Tuning a minibinder against a bacterial helix-turn-helix regulator

How can a small protein cover greasy helices while also accommodating the charges scattered among them? That is the problem posed by this site on a bacterial helix-turn-helix transcriptional regulator, where leucine, valine and methionine lie beside lysine, glutamate and aspartate. All structures and outcomes here are computed predictions, with no experiment to confirm them.

Target sequence: MENFHHTGGCPIRDVLSKLGDKWTMLIMVTLKTNGTMRFCDIQKTIGDISQRMLTVTLRSLETDGLVIRKVYAEVPPRVEYSLTEMGHSLMPHIESLVGWALEHMADILERRGVQQEVD

Starting binder, 69 residues in three helices: GLSEKARDAILAAVLAVYYAVFEDDEDTAEKFIRIKRRANSEGNEEALRVINESERIAFDELRRRREAR

In silico complex, binder last:
């Protein structure tokens, strides 16, 4: 049985949580930059990702409609992964959000440091 | 405008900075740095300018943390 964790039952919250998942980000950016890839090529390119973690993460991305899995009827079957149109459309928004954080980073971190010093 | 490869390099660079500074995850940051370098292998100057600013912010913060310890 799948264990769903809803951070509020809103798909937007689920998408935003992906920024906190490094393997999700690595896989999406790898597919964005390389295009269509086989499982083993994704694993080799990212490095230090287990087969289990790659499998779970790709399945999650496929379920959310961000990645498409294509199976070609060969012997043995060839399986390839790529970003969907929805997956591609998400990438500029991620860049913008991270860019915003970086733009304000000095102010954010200074405020954190001031609070730590008072304590 | 910027080529698709240049945009990819910028995306990877900002993510590298994010993981290095906000997540304190140098291993993940290095993976994104590798992606950035491959994507901007042709050395697009406008992309380099954006990338360098993002990386400068990261290096300044990491240096600050080391000096504070």
């Amino acid at each position: 049985m799948e264990n769903f964790h809803h951070t509020g039952g809103c798909p937007i919250r689920d998408v935003l949580s992906k920024l906190g998942d490094k393997w999700t980000m690595l896989i999406m950016v790898t597919l964005k930059t390389n295009g269509t890839m086989r499982f083993c090529d994704i694993q080799k390119t990212i490095g230090d990702i287990s087969q289990r973690m790659l499998t779970v993460t790709l399945r999650s991305l496929e379920t959310d409609g961000l990645v498409i899995r294509k199976v070609y009827a060969e012997v043995p079957p060839r399986v390839e992964y790529s970003l969907t149109e929805m997956g591609h459309s998400l990438m500029p928004h991620i860049e913008s959000l991270v860019g915003w954080a970086l733009e304000h980073m000095a102010d954010i971190l200074e405020r954190r440091g001031v609070q730590q010093e008072v304590d | 405008g910027l080529s698709e490869k240049a945009r990819d390099a910028i995306l990877a660079a900002v993510l590298a900075v994010y993981y290095a500074v906000f997540e304190d995850d140098e291993d993940t940051a290095e993976k994104f740095i590798r992606i950035k370098r491959r994507a901007n292998s042709e050395g697009n100057e406008e992309a380099l300018r954006v990338i360098n600013e993002s990386e400068r912010i990261a290096f300044d913060e990491l240096r600050r943390r080391r000096e504070a310890r």

Each variant is made from the best design so far, called the parent, and compared with it. Swapped residues always belong to the binder, and the partners they touch belong to the target.

What happens with Leu15 to Met and Arg34 to Gln? Leu15, in the first helix, grazes Val29 and Val98, while Arg34, in the second, hydrogen-bonds to the backbone of Ile46. The variant ranks lower. Met15 settles against Met25, but Gln34 finds no lasting partner, so the lost hydrogen bond may outweigh the new packing.

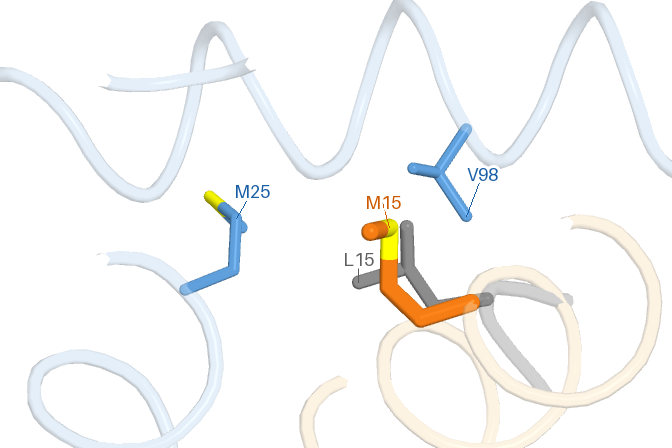
Leu15 to Met near target Met25 and Val98, with the old side chain gray and overlaid on the new pose, the new one orange and the target blue. Here and below, any dashes link polar atoms that lie close in one sampled model; the text counts only contacts that most of the models share.

What about Val14 to Arg, Arg38 to Glu and Ile57 to Leu, one in each helix? Val14 rests on Val98 and Leu102, Arg38 brushes Asn34 and Thr45, and Ile57 meets Met105. This variant ranks higher and becomes the parent. Arg14 keeps Leu102 and adds a salt bridge to Glu95, while Glu38 has no steady partner and Leu57 only skims Met105. A long, positive side chain plausibly suits this boundary between greasy and acidic surface, though no swap is isolated.

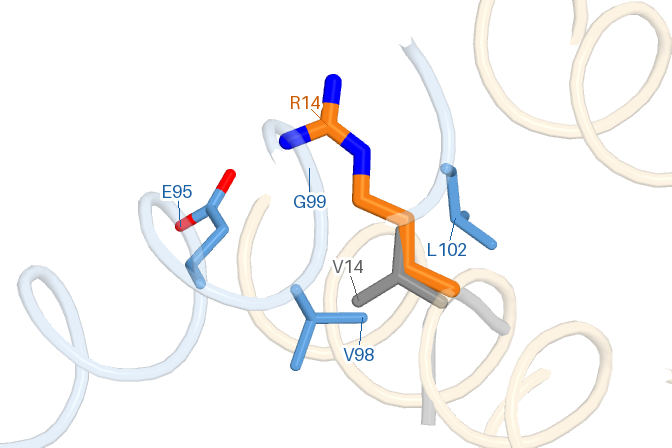
Val14 to Arg beside target Glu95, Val98 and Leu102.

How do Arg14 to Lys, Ser54 to Ala and Glu61 to Phe fare? Arg14 spans Glu95 and Leu102; in the third helix, Ser54 grazes Leu102 and Glu61 lies against Leu109. They are predicted to diminish binding sharply. The binder has no reliable placement, leaving no contacts to explain the drop.

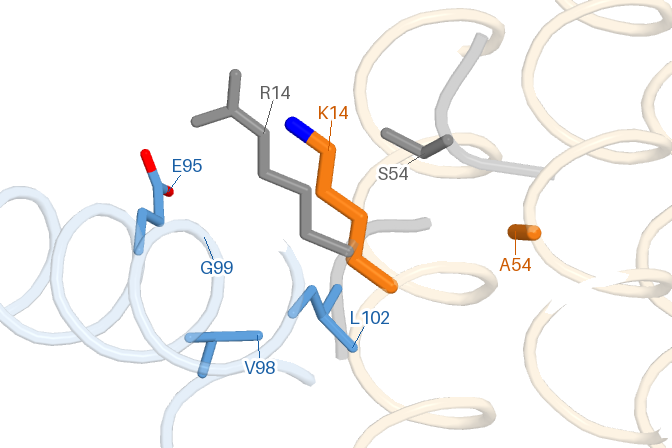
Arg14 to Lys and Ser54 to Ala near target Glu95 and Leu102.

What comes of Arg14 to Ala, Val21 to Tyr and Phe32 to Leu? Arg14 pairs with Glu95, Val21 touches Met105, and Phe32 covers Met25, Leu26 and Val29 from the second helix. The variant ranks far lower, and its position is uncertain. Removing a charge pair while shrinking a central hydrophobic residue may be too costly.

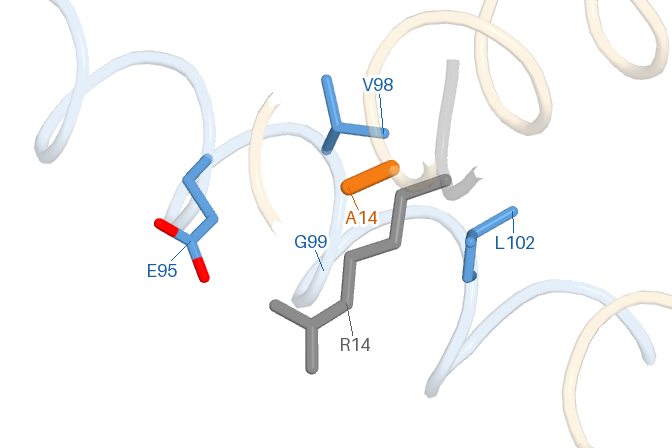
Arg14 to Ala, overlaid on the parent's pose, near target Glu95 and Leu102.

And Arg14 to Lys with Glu61 to Phe, leaving Ser54 alone? The old side chains touch Glu95 and Leu102, and Leu109, respectively. The ranking is about level, and the parent stays. Lys14 retains both partners, and Phe61 meets Ala106 and Leu109. Binder Arg64 gains salt bridges to Asp107 and Glu110, while binder Val21 loses Met105. Only Ser54 to Ala separates this from the earlier triple swap, implicating it in that drop.

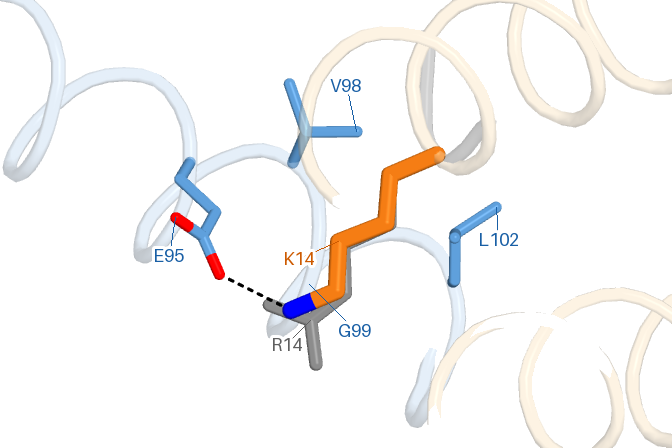
Arg14 to Lys beside target Glu95, Val98 and Leu102.

What do Tyr19 to Phe and Phe22 to Pro do? Late in the first helix, Tyr19 leans on Lys22, and Phe22 nestles among Ala101, Met105, Ile108 and Leu109. The pair ranks much lower, with no dependable bound arrangement. Proline removes a broad aromatic surface and lacks the backbone hydrogen that helices use, making it the likelier cause.

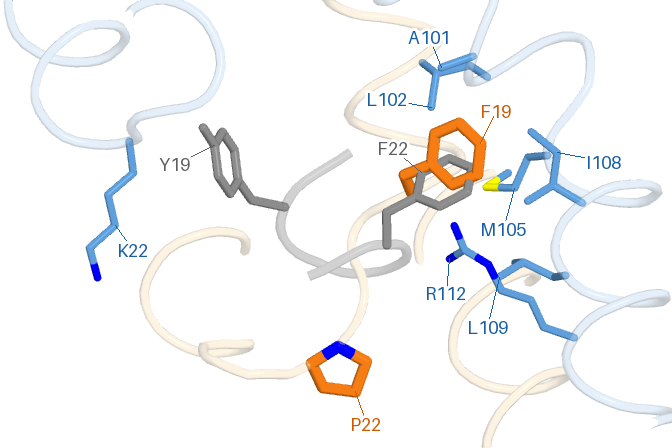
Tyr19 to Phe and Phe22 to Pro, overlaid on the parent's pose, near target Lys22, Met105 and Ile108.

Where do Asp8 to Glu, Leu15 to Arg and Lys31 to Leu lead? Asp8 pairs with Lys32 and touches Thr33, Leu15 now sits on Val98, and Lys31 contacts Leu26 and Ile46 while pairing with Asp48. Predicted binding diminishes greatly, and the docking is unresolved. Putting a charge against greasy surface and removing a salt bridge could both contribute.

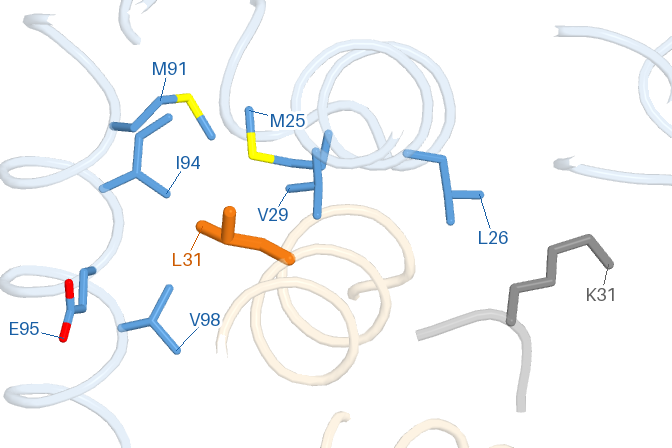
Lys31 to Leu, overlaid on the parent's pose, with target Met25, Leu26 and Val29.

What follows from Phe32 to Met, Ile35 to His and Glu61 to Phe? Phe32 covers Met25, Leu26 and Val29, Ile35 touches Val29 and Thr33, and Glu61 meets Leu109. The variant ranks far lower. Yet Met32 and Phe61 keep those partners, and His35 retains Val29 and hydrogen-bonds to Thr30. The contacts do not explain so large a fall.

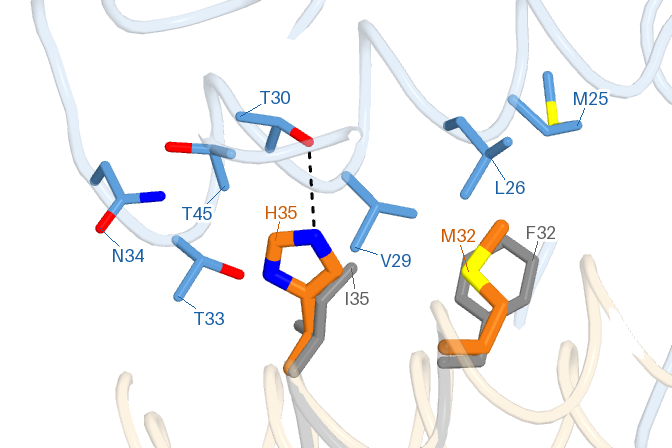
Ile35 to His and Phe32 to Met near target Met25, Val29 and Thr30.

How about Leu11 to Asn and Val17 to Arg? These first-helix residues lie against Glu95 and Leu102, respectively. The swaps are predicted to diminish binding substantially. Asn11 hydrogen-bonds to Glu95 and Arg17 still touches Leu102, but binder Arg14 loses its salt bridge and binder Glu61 leaves Leu109. Polar groups may be poor substitutes along this largely hydrophobic face.

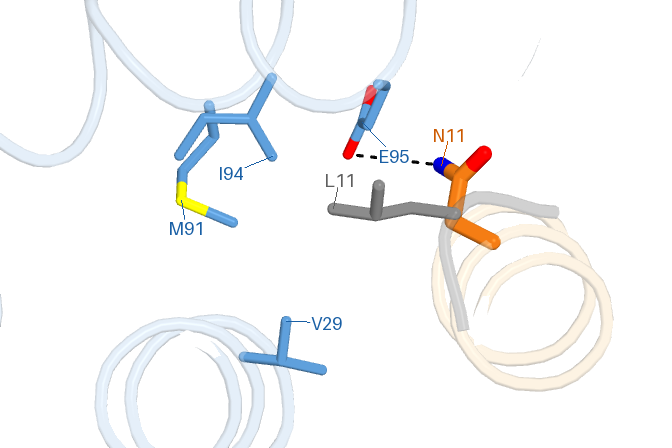
Leu11 to Asn near target Met91, Ile94 and Glu95.

What is the effect of Arg7 to Tyr and Asp8 to Glu? Early in the first helix, Arg7 forms a salt bridge with Glu95, and Asp8 forms one with Lys32. The variant ranks lower. Tyr7 merely brushes Pro92 and Glu95, and Glu8 touches Lys32 without pairing charges. A new hydrogen bond from binder Lys5 to the Thr33 backbone apparently cannot compensate.

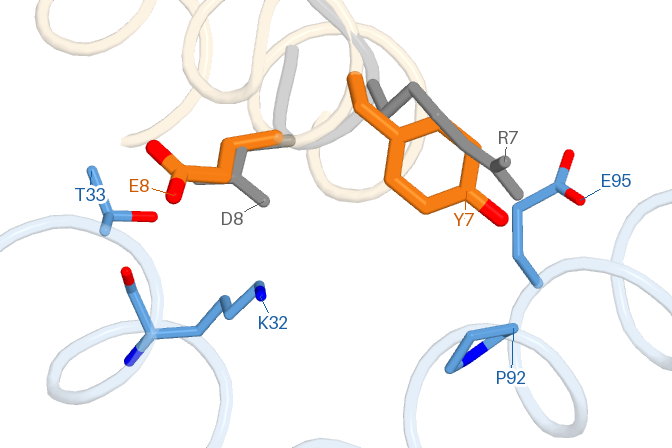
Asp8 to Glu and Arg7 to Tyr near target Lys32 and Glu95.

What about Tyr18 to Met, Phe32 to Ser and Glu61 to Trp? Tyr18 skims Val98 and Leu102, Phe32 covers the patch around Leu26, and Glu61 touches Leu109. This combination ranks far lower and cannot be placed reliably. Serine is probably too small and polar for that patch, though Phe32 is not changed alone.

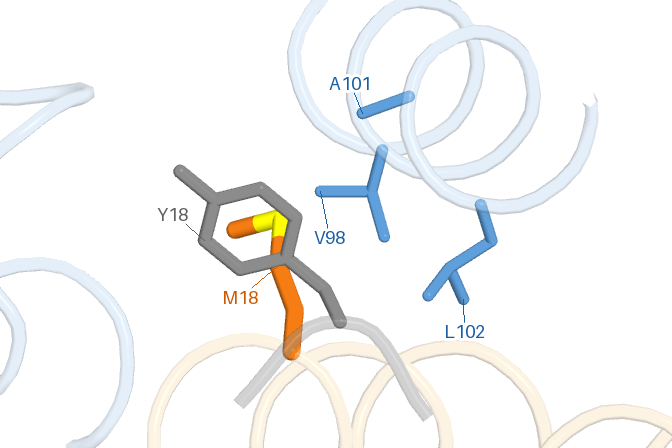
Tyr18 to Met beside target Val98, Ala101 and Leu102.

How do Leu11 to Lys, Leu15 to Tyr and Arg65 to Asn compare? Leu11 rests on Glu95 and Leu15 on Val98, while Arg65, in the third helix, grazes Leu109. They rank much lower, with no clear binding position. The space around the leucines may not accommodate a charge and a bulky ring.

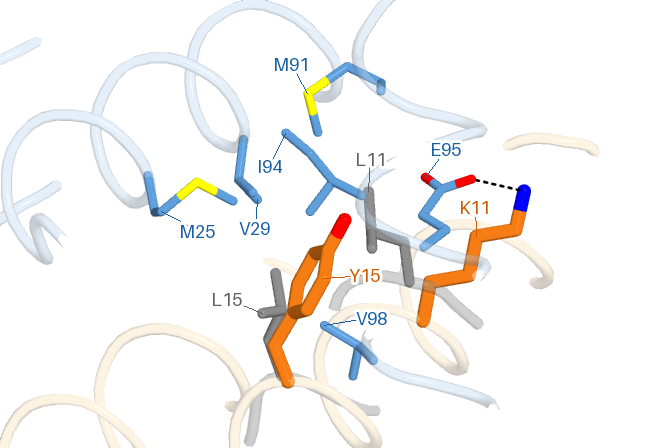
Leu15 to Tyr and Leu11 to Lys near target Val29, Glu95 and Val98.

What results from Arg14 to Tyr, Tyr19 to Asp and Arg65 to Phe? Arg14 pairs with Glu95, Tyr19 lies along Lys22, and Arg65 brushes Leu109. Predicted binding diminishes steeply, and the complex is poorly defined. Losing both the salt bridge and the ring against Lys22 is a possible reason.

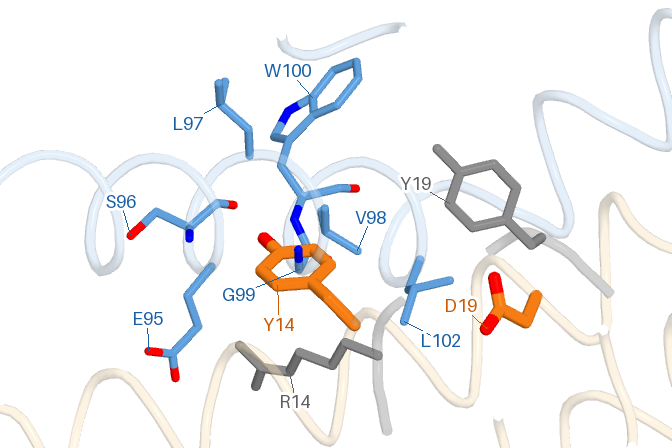
Tyr19 to Asp and Arg14 to Tyr, overlaid on the parent's pose, with target Glu95, Val98 and Leu102.

And Arg7 to Gly, Asp25 to Ser and Arg65 to Phe? Arg7 pairs with Glu95, the loop residue Asp25 pairs with Lys22, and Arg65 skims Leu109. The variant ranks far lower, without a trustworthy placement. Charge pairing is removed at separate spots, and glycine may also loosen the first helix.

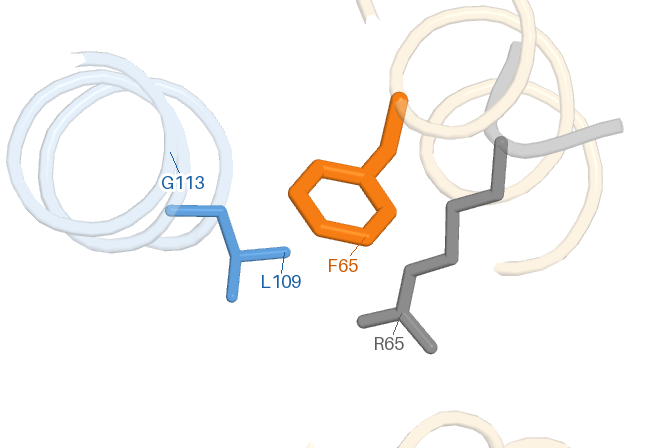
Arg65 to Phe, overlaid on the parent's pose, near target Leu109 and Gly113.

What happens with Arg14 to Lys and Lys36 to Ala? Arg14 spans Glu95 and Leu102, while Lys36, in the second helix, has no steady target partner. The swaps are predicted to boost binding greatly, and both enter the new parent. Lys14 keeps only Leu102, and Ala36 makes no lasting contact. Binder Ala39 gains Thr33 and binder Asp8 adds packing against Lys32, but binder Thr28, Ile35 and Glu61 lose Leu26, Val29 and Leu109, respectively. These contacts hardly explain the gain. Since Lys14 brings no advantage alongside Phe61, helix-favoring Ala36 may be helping indirectly.

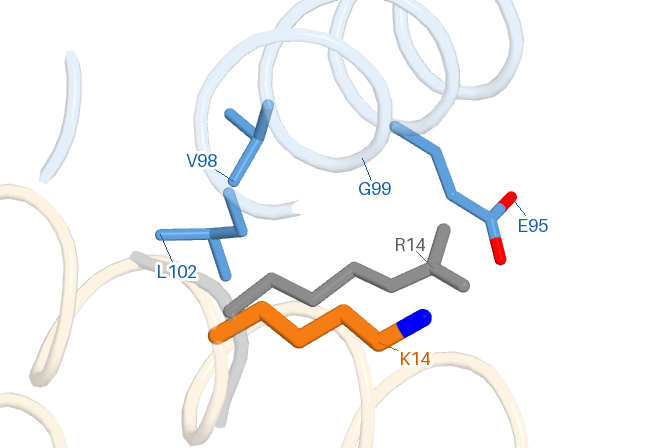
Arg14 to Lys near target Glu95, Val98 and Leu102.

How do Tyr18 to Ile and Thr28 to Asp fare? In this parent, Tyr18 contacts Leu19 and Ala101, and Thr28 touches Lys22. The variant ranks lower. Ile18 shifts to Leu102 and Asp28 forms a salt bridge with Lys22, but binder Lys31 and Arg34 lose hydrogen bonds to the backbone of Gly47 and Ile46. Those losses may outweigh the added charge pair.

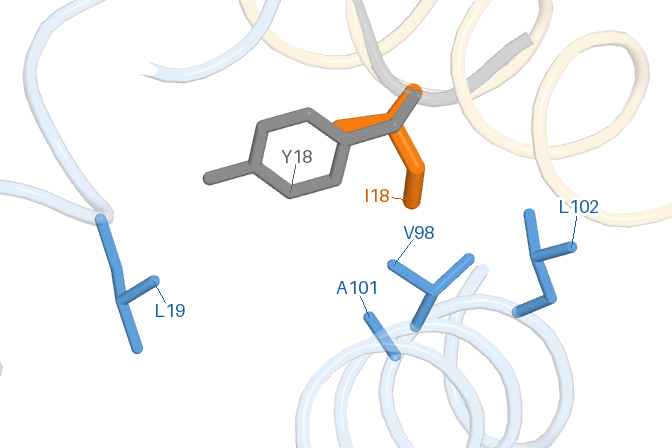
Tyr18 to Ile among target Leu19, Ala101 and Leu102.

What comes of Leu11 to Phe, Lys14 to Arg and Val21 to Tyr? Leu11 meets Glu95, Lys14 meets Leu102, and Val21 touches Met105 and Leu109. Predicted binding is about unchanged, so the parent stays. Those contacts all persist, and Phe11 also reaches Ile94 and Val98. The rings appear tolerated here, and lysine and arginine seem roughly interchangeable at binder position 14.

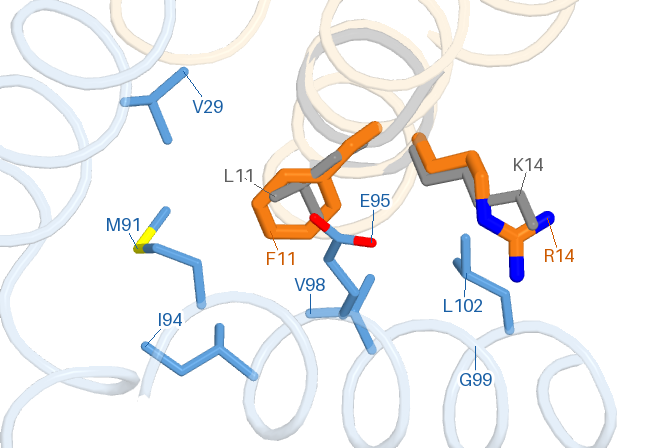
Leu11 to Phe and Lys14 to Arg near target Ile94, Glu95 and Leu102.

What do Leu57 to Ile and Ala68 to Ser do? In the third helix, Leu57 grazes Met105 and Ala68 has no regular partner. The variant ranks about the same and is not kept. Ile57 also just brushes Met105, and Ser68 stays free. This suggests that the earlier gain involving Leu57 owes more to Arg14 or Glu38.

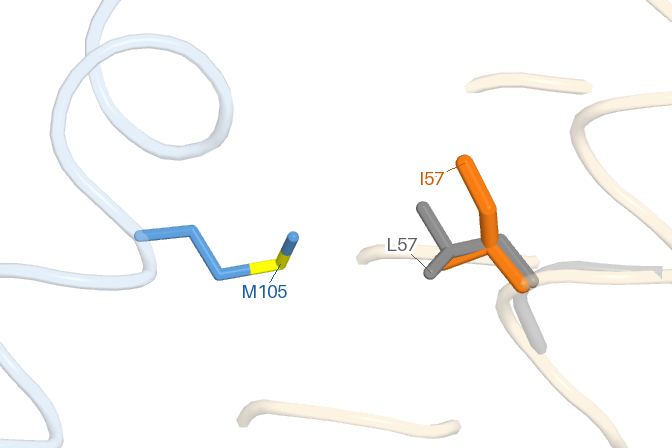
Leu57 to Ile beside target Met105.

Where do Val17 to Tyr, Asp25 to Gly and Arg34 to Tyr lead? Val17 rests on Leu102, Asp25 pairs with Lys22, and Arg34 hydrogen-bonds to the backbone of Thr45 and Ile46. The variant ranks lower. Tyr17 adds Met105, but Gly25 loses contact and Tyr34 only skims Thr45. Extra packing seemingly fails to replace the polar links.

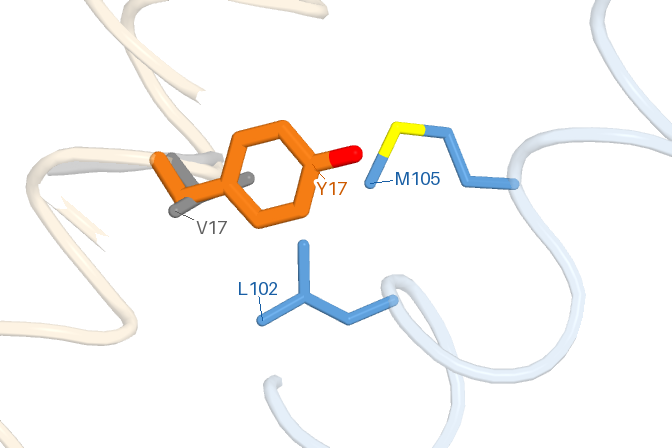
Val17 to Tyr beside target Leu102 and Met105.

The best design overall carries Val14 to Lys, Lys36 to Ala, Arg38 to Glu and Ile57 to Leu. It ranks far higher than the start, and its interface is predicted with confidence.

Final sequence: GLSEKARDAILAAKLAVYYAVFEDDEDTAEKFIRIAREANSEGNEEALRVINESERLAFDELRRRREAR

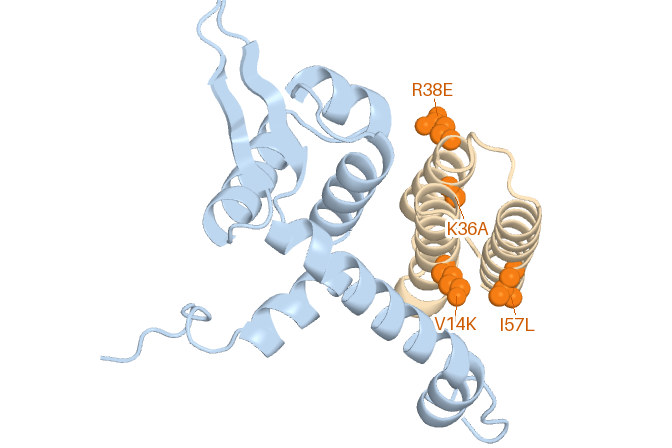
The whole final complex, with the target pale blue, the binder pale orange and side chains that differ from the start as orange spheres.

So what does this target want from a binder? The predictions favor a hydrophobic center. Binder Leu11, Leu15, Val17, Tyr18, Val21 and Phe22 follow the target surface from Glu95 to Leu109, while binder Phe32 covers Met25, Leu26 and Val29. They also favor a long, positive side chain at binder position 14 and, more tentatively, alanine at 36 and serine at 54.

Around that center, they favor matched polar groups: binder Glu4 and Asp8 for target Lys32, binder Asp25 for Lys22, binder Lys31 for Asp48, and binder Tyr19 and Arg34 for the target backbone. Although the swaps come in groups, the rankings argue against making the center polar, shrinking its aromatic rings, putting proline or glycine in the first helix, or trading the outer salt bridges and hydrogen bonds for more packing.